# Nanobody Design Against the Ribonuclease P Protein Component

The target is the ribonuclease P protein component of Thermoanaerobacter pseudethanolicus.

Target sequence: MRRKIVKIKKSYEFKKVYSNGKSVANQFVVMYYMENNLGFNRVGYSVSKKIGKSVVRNRVRRLLHESFRLLDIEIKTGFDIIFVARGKIVEADFHTLKNSMRKLIMKTPLYAGNEK

Starting nanobody, numbered sequentially along the chain: QVQLVESGGGLVQAGGSLRLSCAASGSTLSDYNVGWYRQAPGKQRELVAAILFFGFADYADSVKGRFTISRGNAKNTVYLQMNSLSVEDTAVYYCAAVSDGGIPNIREAFEYAYWGQGTQVTVSS

A model of the two together, with the target as the first chain:
Amino acid sequence: MRRKIVKIKKSYEFKKVYSNGKSVANQFVVMYYMENNLGFNRVGYSVSKKIGKSVVRNRVRRLLHESFRLLDIEIKTGFDIIFVARGKIVEADFHTLKNSMRKLIMKTPLYAGNEK
Amino acid sequence: QVQLVESGGGLVQAGGSLRLSCAASGSTLSDYNVGWYRQAPGKQRELVAAILFFGFADYADSVKGRFTISRGNAKNTVYLQMNSLSVEDTAVYYCAAVSDGGIPNIREAFEYAYWGQGTQVTVSS
């Protein structure tokens, strides 16, 4: 599945989701999500300096982005979604992270199969 | 298990400043979401500020611009810098923590698993 990605870029947009959104977590990420009234999804990736140095953080951001972009599930539109890296994410490969992200989304209203 | 000890409270004149510390033992606080709560006599405990494990900080409207929450990771401590204090800031201040991960509502005290015993802040006019 290939999805078009609109990224959250403005600091205040991240802050709105952290302050007002809901979250779920697994060992690799915390996923925040919030309705945005835009008719499409936006996604953000937050990788703090405690994850590692610049090279490690950039790898983690790429891994998060590619994992989300290539998810094989249907996601409802109209949400801002932020993935915050947890420390164990440095141990994850693409397949492991993608599978964990799928399972996390399926537990939330983001999963399109939850419409009934 | 984590144990939290607040310090830095005391008596201060209105307009003054105070820095509270929340020191932890038993675990590394940098892996925790940490909140400062306060409770004035006869009032409900209220969130003052919270700092999430990844560095995002949020504040009660009544303290925005005056208070700053921060981490001192070398000391396993979270700080609350309180500036421009007024009589309405008089309360017992509590440090609270919960492990890293999602916290559906940072303003809800029941979301926090560990609590300190509190430190008194008294602002005189």

All structures and outcomes here are predicted rather than measured, and real binding may differ.

## 1. L52F

Following L52F, the target is predicted to be bound less well than by the starting nanobody, which remains the current lead. In CDR2, L52 only grazes target Y32, whereas phenylalanine rests against both Y18 and Y32. The added contact does not explain the loss.

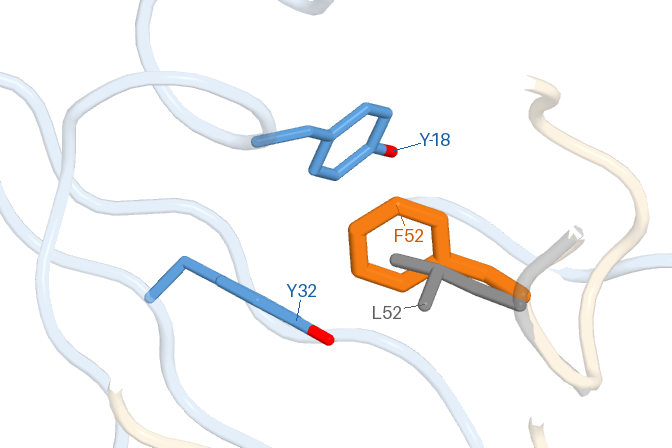
L52F beside target Y18 and Y32, with the old side chain in gray, the new in orange and target residues in blue. Here and below, any dashes link polar atoms that lie close in one sampled model; the description keeps to bonds found in a majority of the models.

## 2. D100I and P104G

Against the current lead, D100I with P104G wins slightly on predicted binding, and both CDR3 mutations are carried forward. Isoleucine replaces a salt bridge to target R86 with packing, while binder D31 moves its own bridge from target K50 to R86. Position 104 stays at the edge of target G21, and binder L52 settles against target Y18 and Y32. Neither mutation can be credited alone.

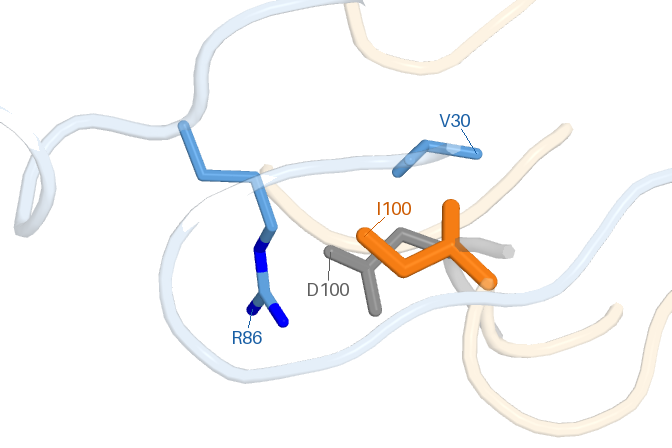
D100I near target V30 and R86, with the old binder superposed on the new pose.

## 3. G101L and G102R

Together, G101L and G102R leave predicted affinity about unchanged, and neither is kept. Where G101 brushes target A25, leucine lies against N26, but the arginine scarcely reaches target S23. The extra bulk brings no evident net benefit.

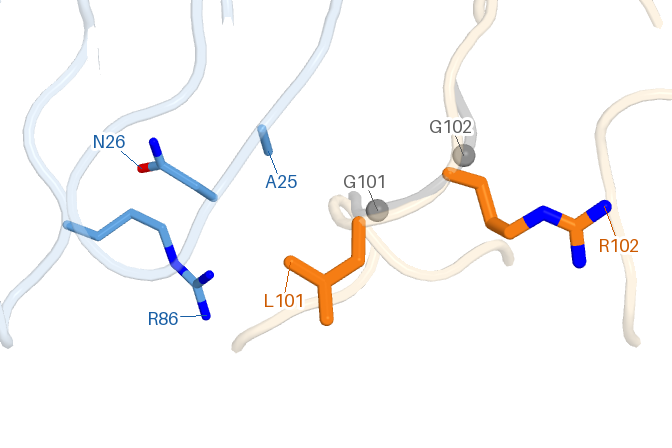
G101L and G102R with target A25, N26 and R86.

## 4. I103T and R107G

After I103T and R107G, the target is expected to be bound more weakly than by the current lead. Threonine turns a glancing contact with target S23 into hydrogen bonding, while glycine gives up R107's light touch on target S19 and N20. Binder F53 also leaves target R86, and these losses may outweigh the new bonds.

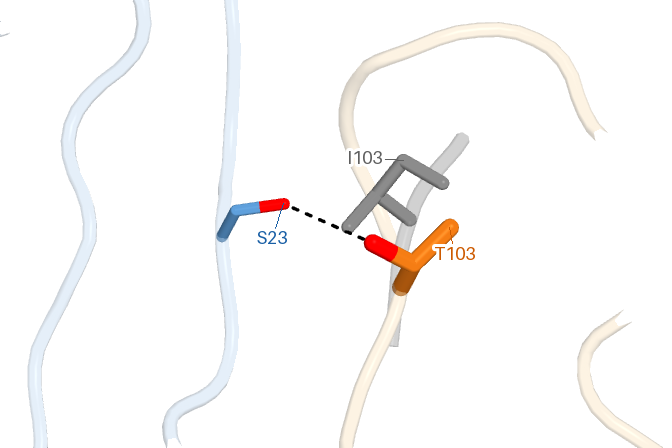
I103T beside target S23.

## 5. I100Y and G101Y

Compared with the current lead, I100Y with G101Y loses on predicted binding. Both tyrosines cover target A25 and hydrogen-bond to R86, engaging more of the target than their predecessors. Binder F53, however, lifts off target V84 and R86, suggesting that the rings gain their contacts at CDR2's expense.

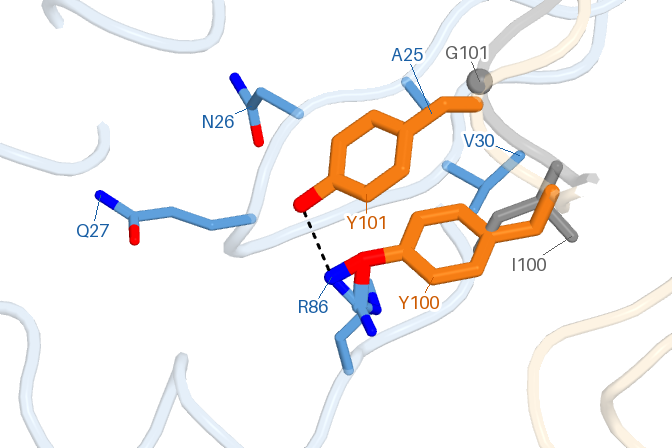
I100Y and G101Y among target A25, N26, V30 and R86.

## 6. G104Q and R107S

G104Q and R107S probably lower predicted affinity, and are set aside. Position 104 exchanges a faint contact with target G21 for a main-chain hydrogen bond to S23. Serine lacks R107's reach toward target S19 and N20, and binder N105 loses its bond to the N20 backbone, possibly offsetting that gain.

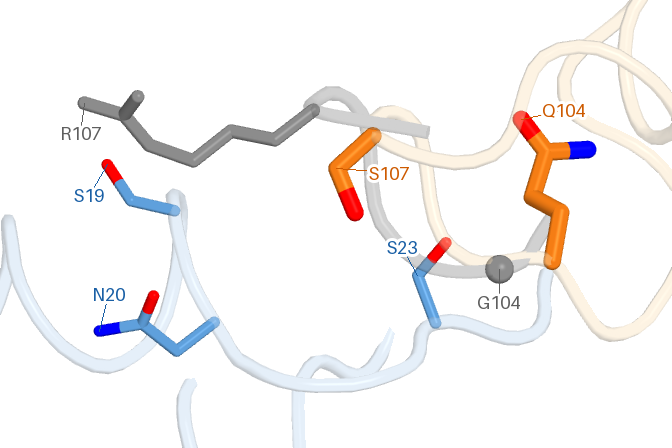
G104Q and R107S with target S19, N20 and S23.

## 7. G104P

Following G104P, the target is predicted to be bound less well than by the current lead. The restored proline merely skims target S23, while binder D31 and F53 lose their hold on target R86 and binder L52 leaves target Y18. This reversion isolates a benefit of glycine, whose flexibility may let the neighbouring loops settle.

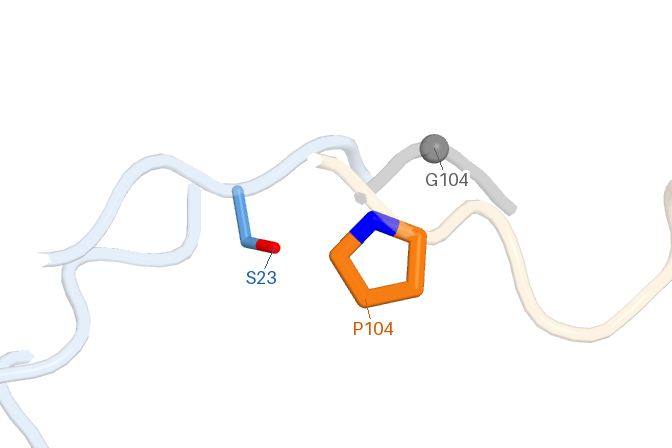
G104P beside target S23.

## 8. F56Q and I106Q

Against the current lead, F56Q with I106Q loses on modelled binding. Q56 still lies along target K15 and Y18, while position 106 leaves the edge of target Y18 and S19 to hydrogen-bond with Y33. The nanobody shifts, and its L52 parts from target Y32. The original hydrophobic residues may help hold its orientation.

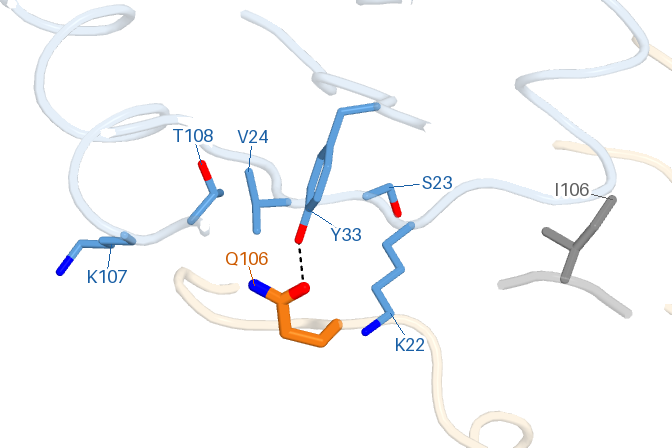
I106Q near target K22, S23, V24 and Y33, with the old binder superposed on the new pose.

## 9. I100D and I103T

I100D and I103T keep predicted affinity about level, so the current lead stands. Aspartate restores the salt bridge to target R86, and threonine fits against target S23 and V24. Binder D31 returns to target K50, and binder L52 loses its packing. Two arrangements around R86 thus seem workable, although I103T could mask a difference.

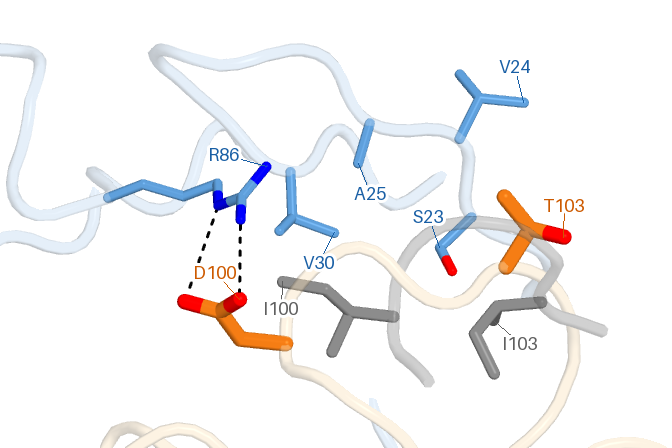
I100D and I103T with target S23, V24, V30 and R86.

## 10. S30D

With S30D, the target is expected to be bound slightly better, and this design becomes the current lead. The CDR1 serine has no lasting target contact, whereas aspartate just reaches target K50. Loose attraction between opposite charges plausibly explains the small gain.

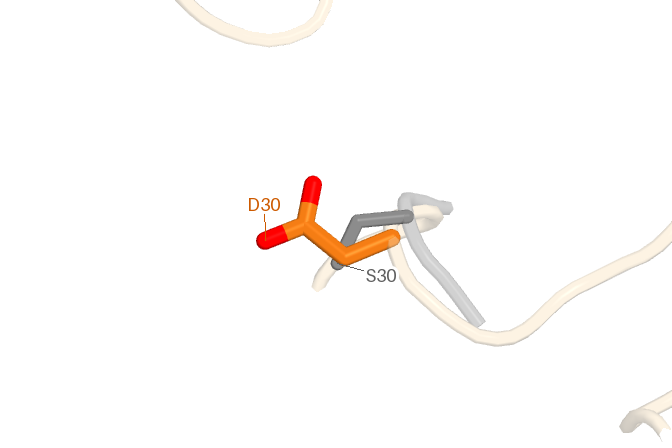
S30D, with no target residue close enough to be drawn.

## 11. V98K and N105R

Against the current lead, V98K with N105R ties on predicted binding and is not retained. Position 98 makes no stable target contact either way. Where N105 skirts target S19 to G21, arginine bonds to the N20 backbone and lies along K22, whose like charge may temper the benefit.

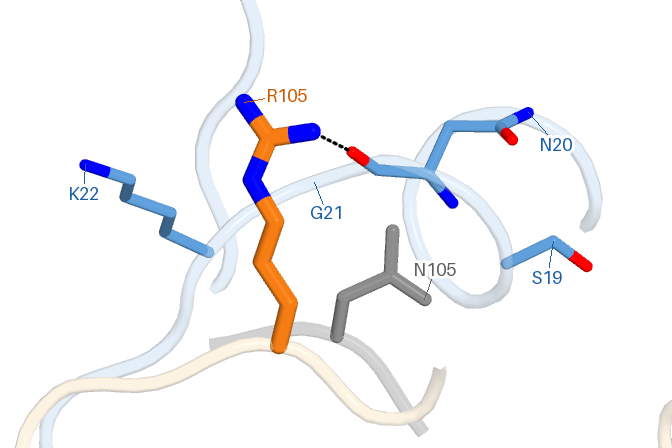
N105R beside target S19, N20, G21 and K22.

## 12. F56Y and D58Y

The combined effect of F56Y and D58Y is to lower predicted affinity. Y56 keeps the packing against target K15 and Y18 and adds a hydrogen bond to S19, but Y58 forfeits aspartate's bond to that serine. Binder F53 also loses target R86, so relocating the bond appears insufficient. Neither mutation is kept.

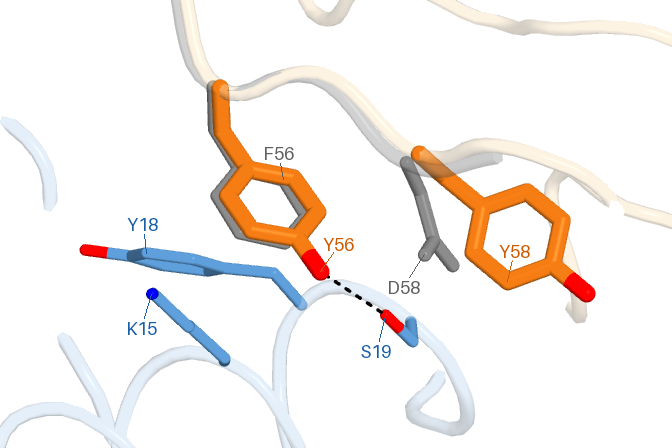
F56Y and D58Y with target K15, Y18 and S19.

## 13. F56D and N105A

Following F56D and N105A, the target is predicted to be bound more weakly than by the current lead. D56 forms a salt bridge with target K15 and still meets Y18, while position 105 remains peripheral. Binder L52 and F54 both lose target Y32, and binder F53 loses target R86. The charge pair seems a poor exchange for this packing.

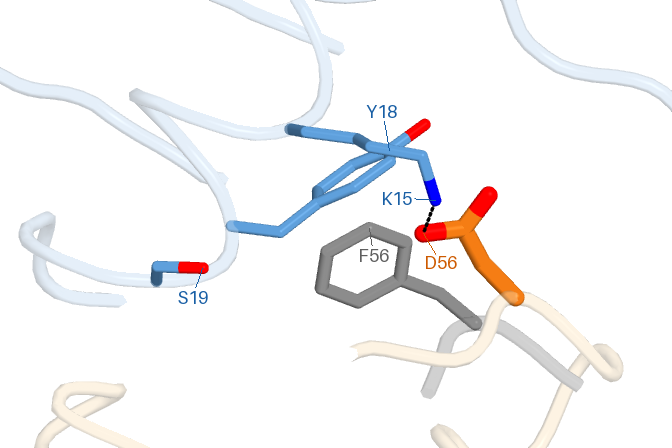
F56D beside target K15, Y18 and S19.

## 14. F54W and D58E

Compared with the current lead, F54W with D58E loses heavily on predicted binding. Glutamate preserves the hydrogen bond to target S19. Tryptophan keeps target Y18 and V84 but hydrogen-bonds to Y32 instead of packing against it, while binder F53 and I100 leave target V84 and R86, respectively. The larger ring may disturb a close fit, though its effect is not isolated.

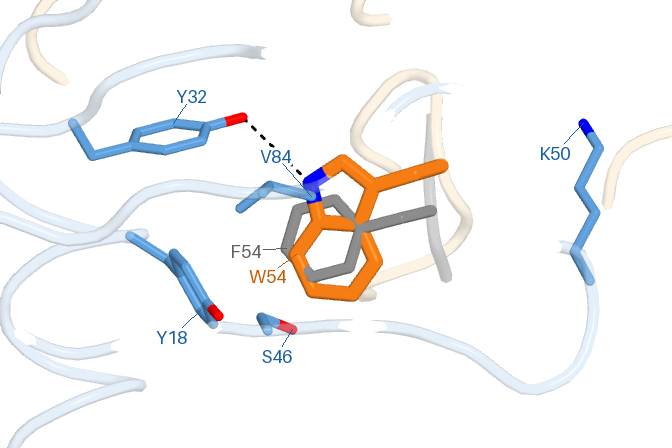
F54W among target Y18, Y32, S46, K50 and V84.

## 15. I100W and G104M

I100W and G104M sharply lower predicted affinity and are discarded. Tryptophan extends the contact with target R86 to A25 and N26, and the main-chain bond at position 104 moves from target K22 to S23. As in design 5, binder F53 loses target V84 and R86. Bulk at 100, loss of glycine at 104, or both may be responsible.

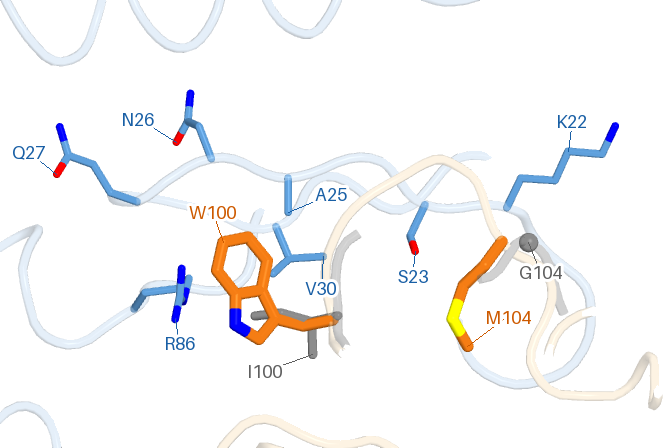
I100W and G104M with target K22, S23, A25, N26 and R86.

## 16. G101L and N105R

After G101L and N105R, the target is expected to be bound better, and both mutations join the current lead. Marginal contacts become firm ones, with leucine against target A25 and N26 and arginine along target K22 despite their like charges. Binder G104 gains a main-chain bond to target S23. Each mutation earlier featured in a tie, so they may cooperate, or their previous partners may have hidden a benefit.

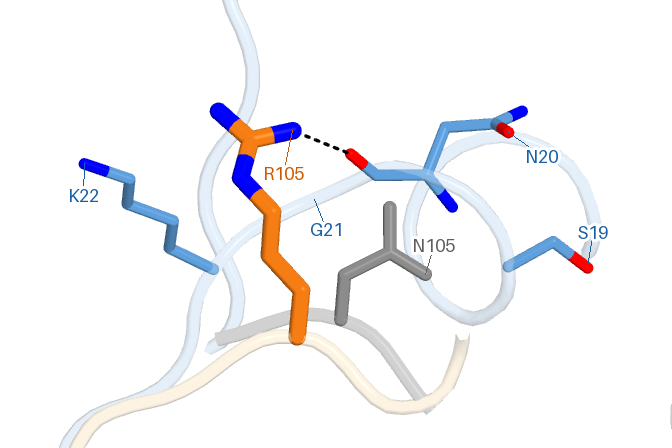
N105R with target S19, N20, G21 and K22.

## 17. G102Q and I103E

Against the current lead, G102Q with I103E wins slightly on predicted binding, and both are kept. Glutamine grazes target S23 as glycine does, and glutamate retains isoleucine's packing against target V24. These unchanged contacts leave the gain unexplained.

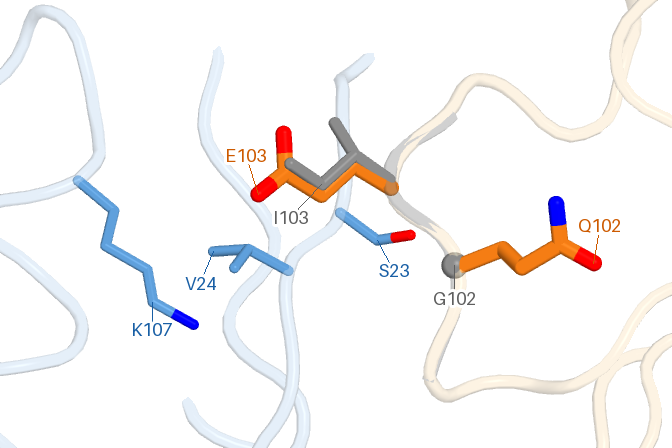
G102Q and I103E near target S23, V24 and K107.

## The final design

Design 17 is the best overall and is predicted to bind far better than the starting nanobody, with a confidently modelled interface. It carries S30D, D100I, G101L, G102Q, I103E, P104G and N105R.

Final sequence: QVQLVESGGGLVQAGGSLRLSCAASGSTLDDYNVGWYRQAPGKQRELVAAILFFGFADYADSVKGRFTISRGNAKNTVYLQMNSLSVEDTAVYYCAAVSILQEGRIREAFEYAYWGQGTQVTVSS

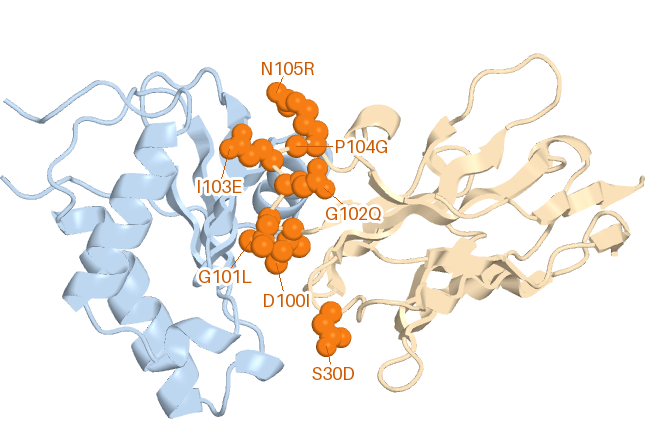
The final complex, with the target in pale blue, the binder in pale orange and side chains that differ from the start as orange spheres.

## What the target wants from a binder

The predictions favor an intact hydrophobic core in CDR2. Binder L52 and F54 meet target Y18 and Y32, binder F53 covers target V30, V84 and R86, and binder F56 lies against K15 and Y18 on a target helix. Alongside them, binder D58 hydrogen-bonds to target S19. Acidic CDR1 residues suit the nearby basic surface, with D31 bridging to target R86 and D30 approaching target K50.

In CDR3, the predictions favor moderate aliphatic side chains at 100 and 101, facing target V30, R86 and A25, although aspartate at 100 also appears tolerated. Glycine is preferred at 104, where the backbone pairs with the target strand at S23. Arginine at 105, in company with L101, fits along target N20 and K22. Position 103 can cover target V24 with either a nonpolar or a polar side chain.

The predictions argue against proline at 104 and phenylalanine at 52. Paired mutations also caution, less directly, against aromatics at 100, tryptophan at 54, and replacing binder F56, D58 or R107. Every design that pulls binder F53 off target V84 or R86 is predicted to bind worse, so new hydrogen bonds and salt bridges are best sought where they leave that packing intact.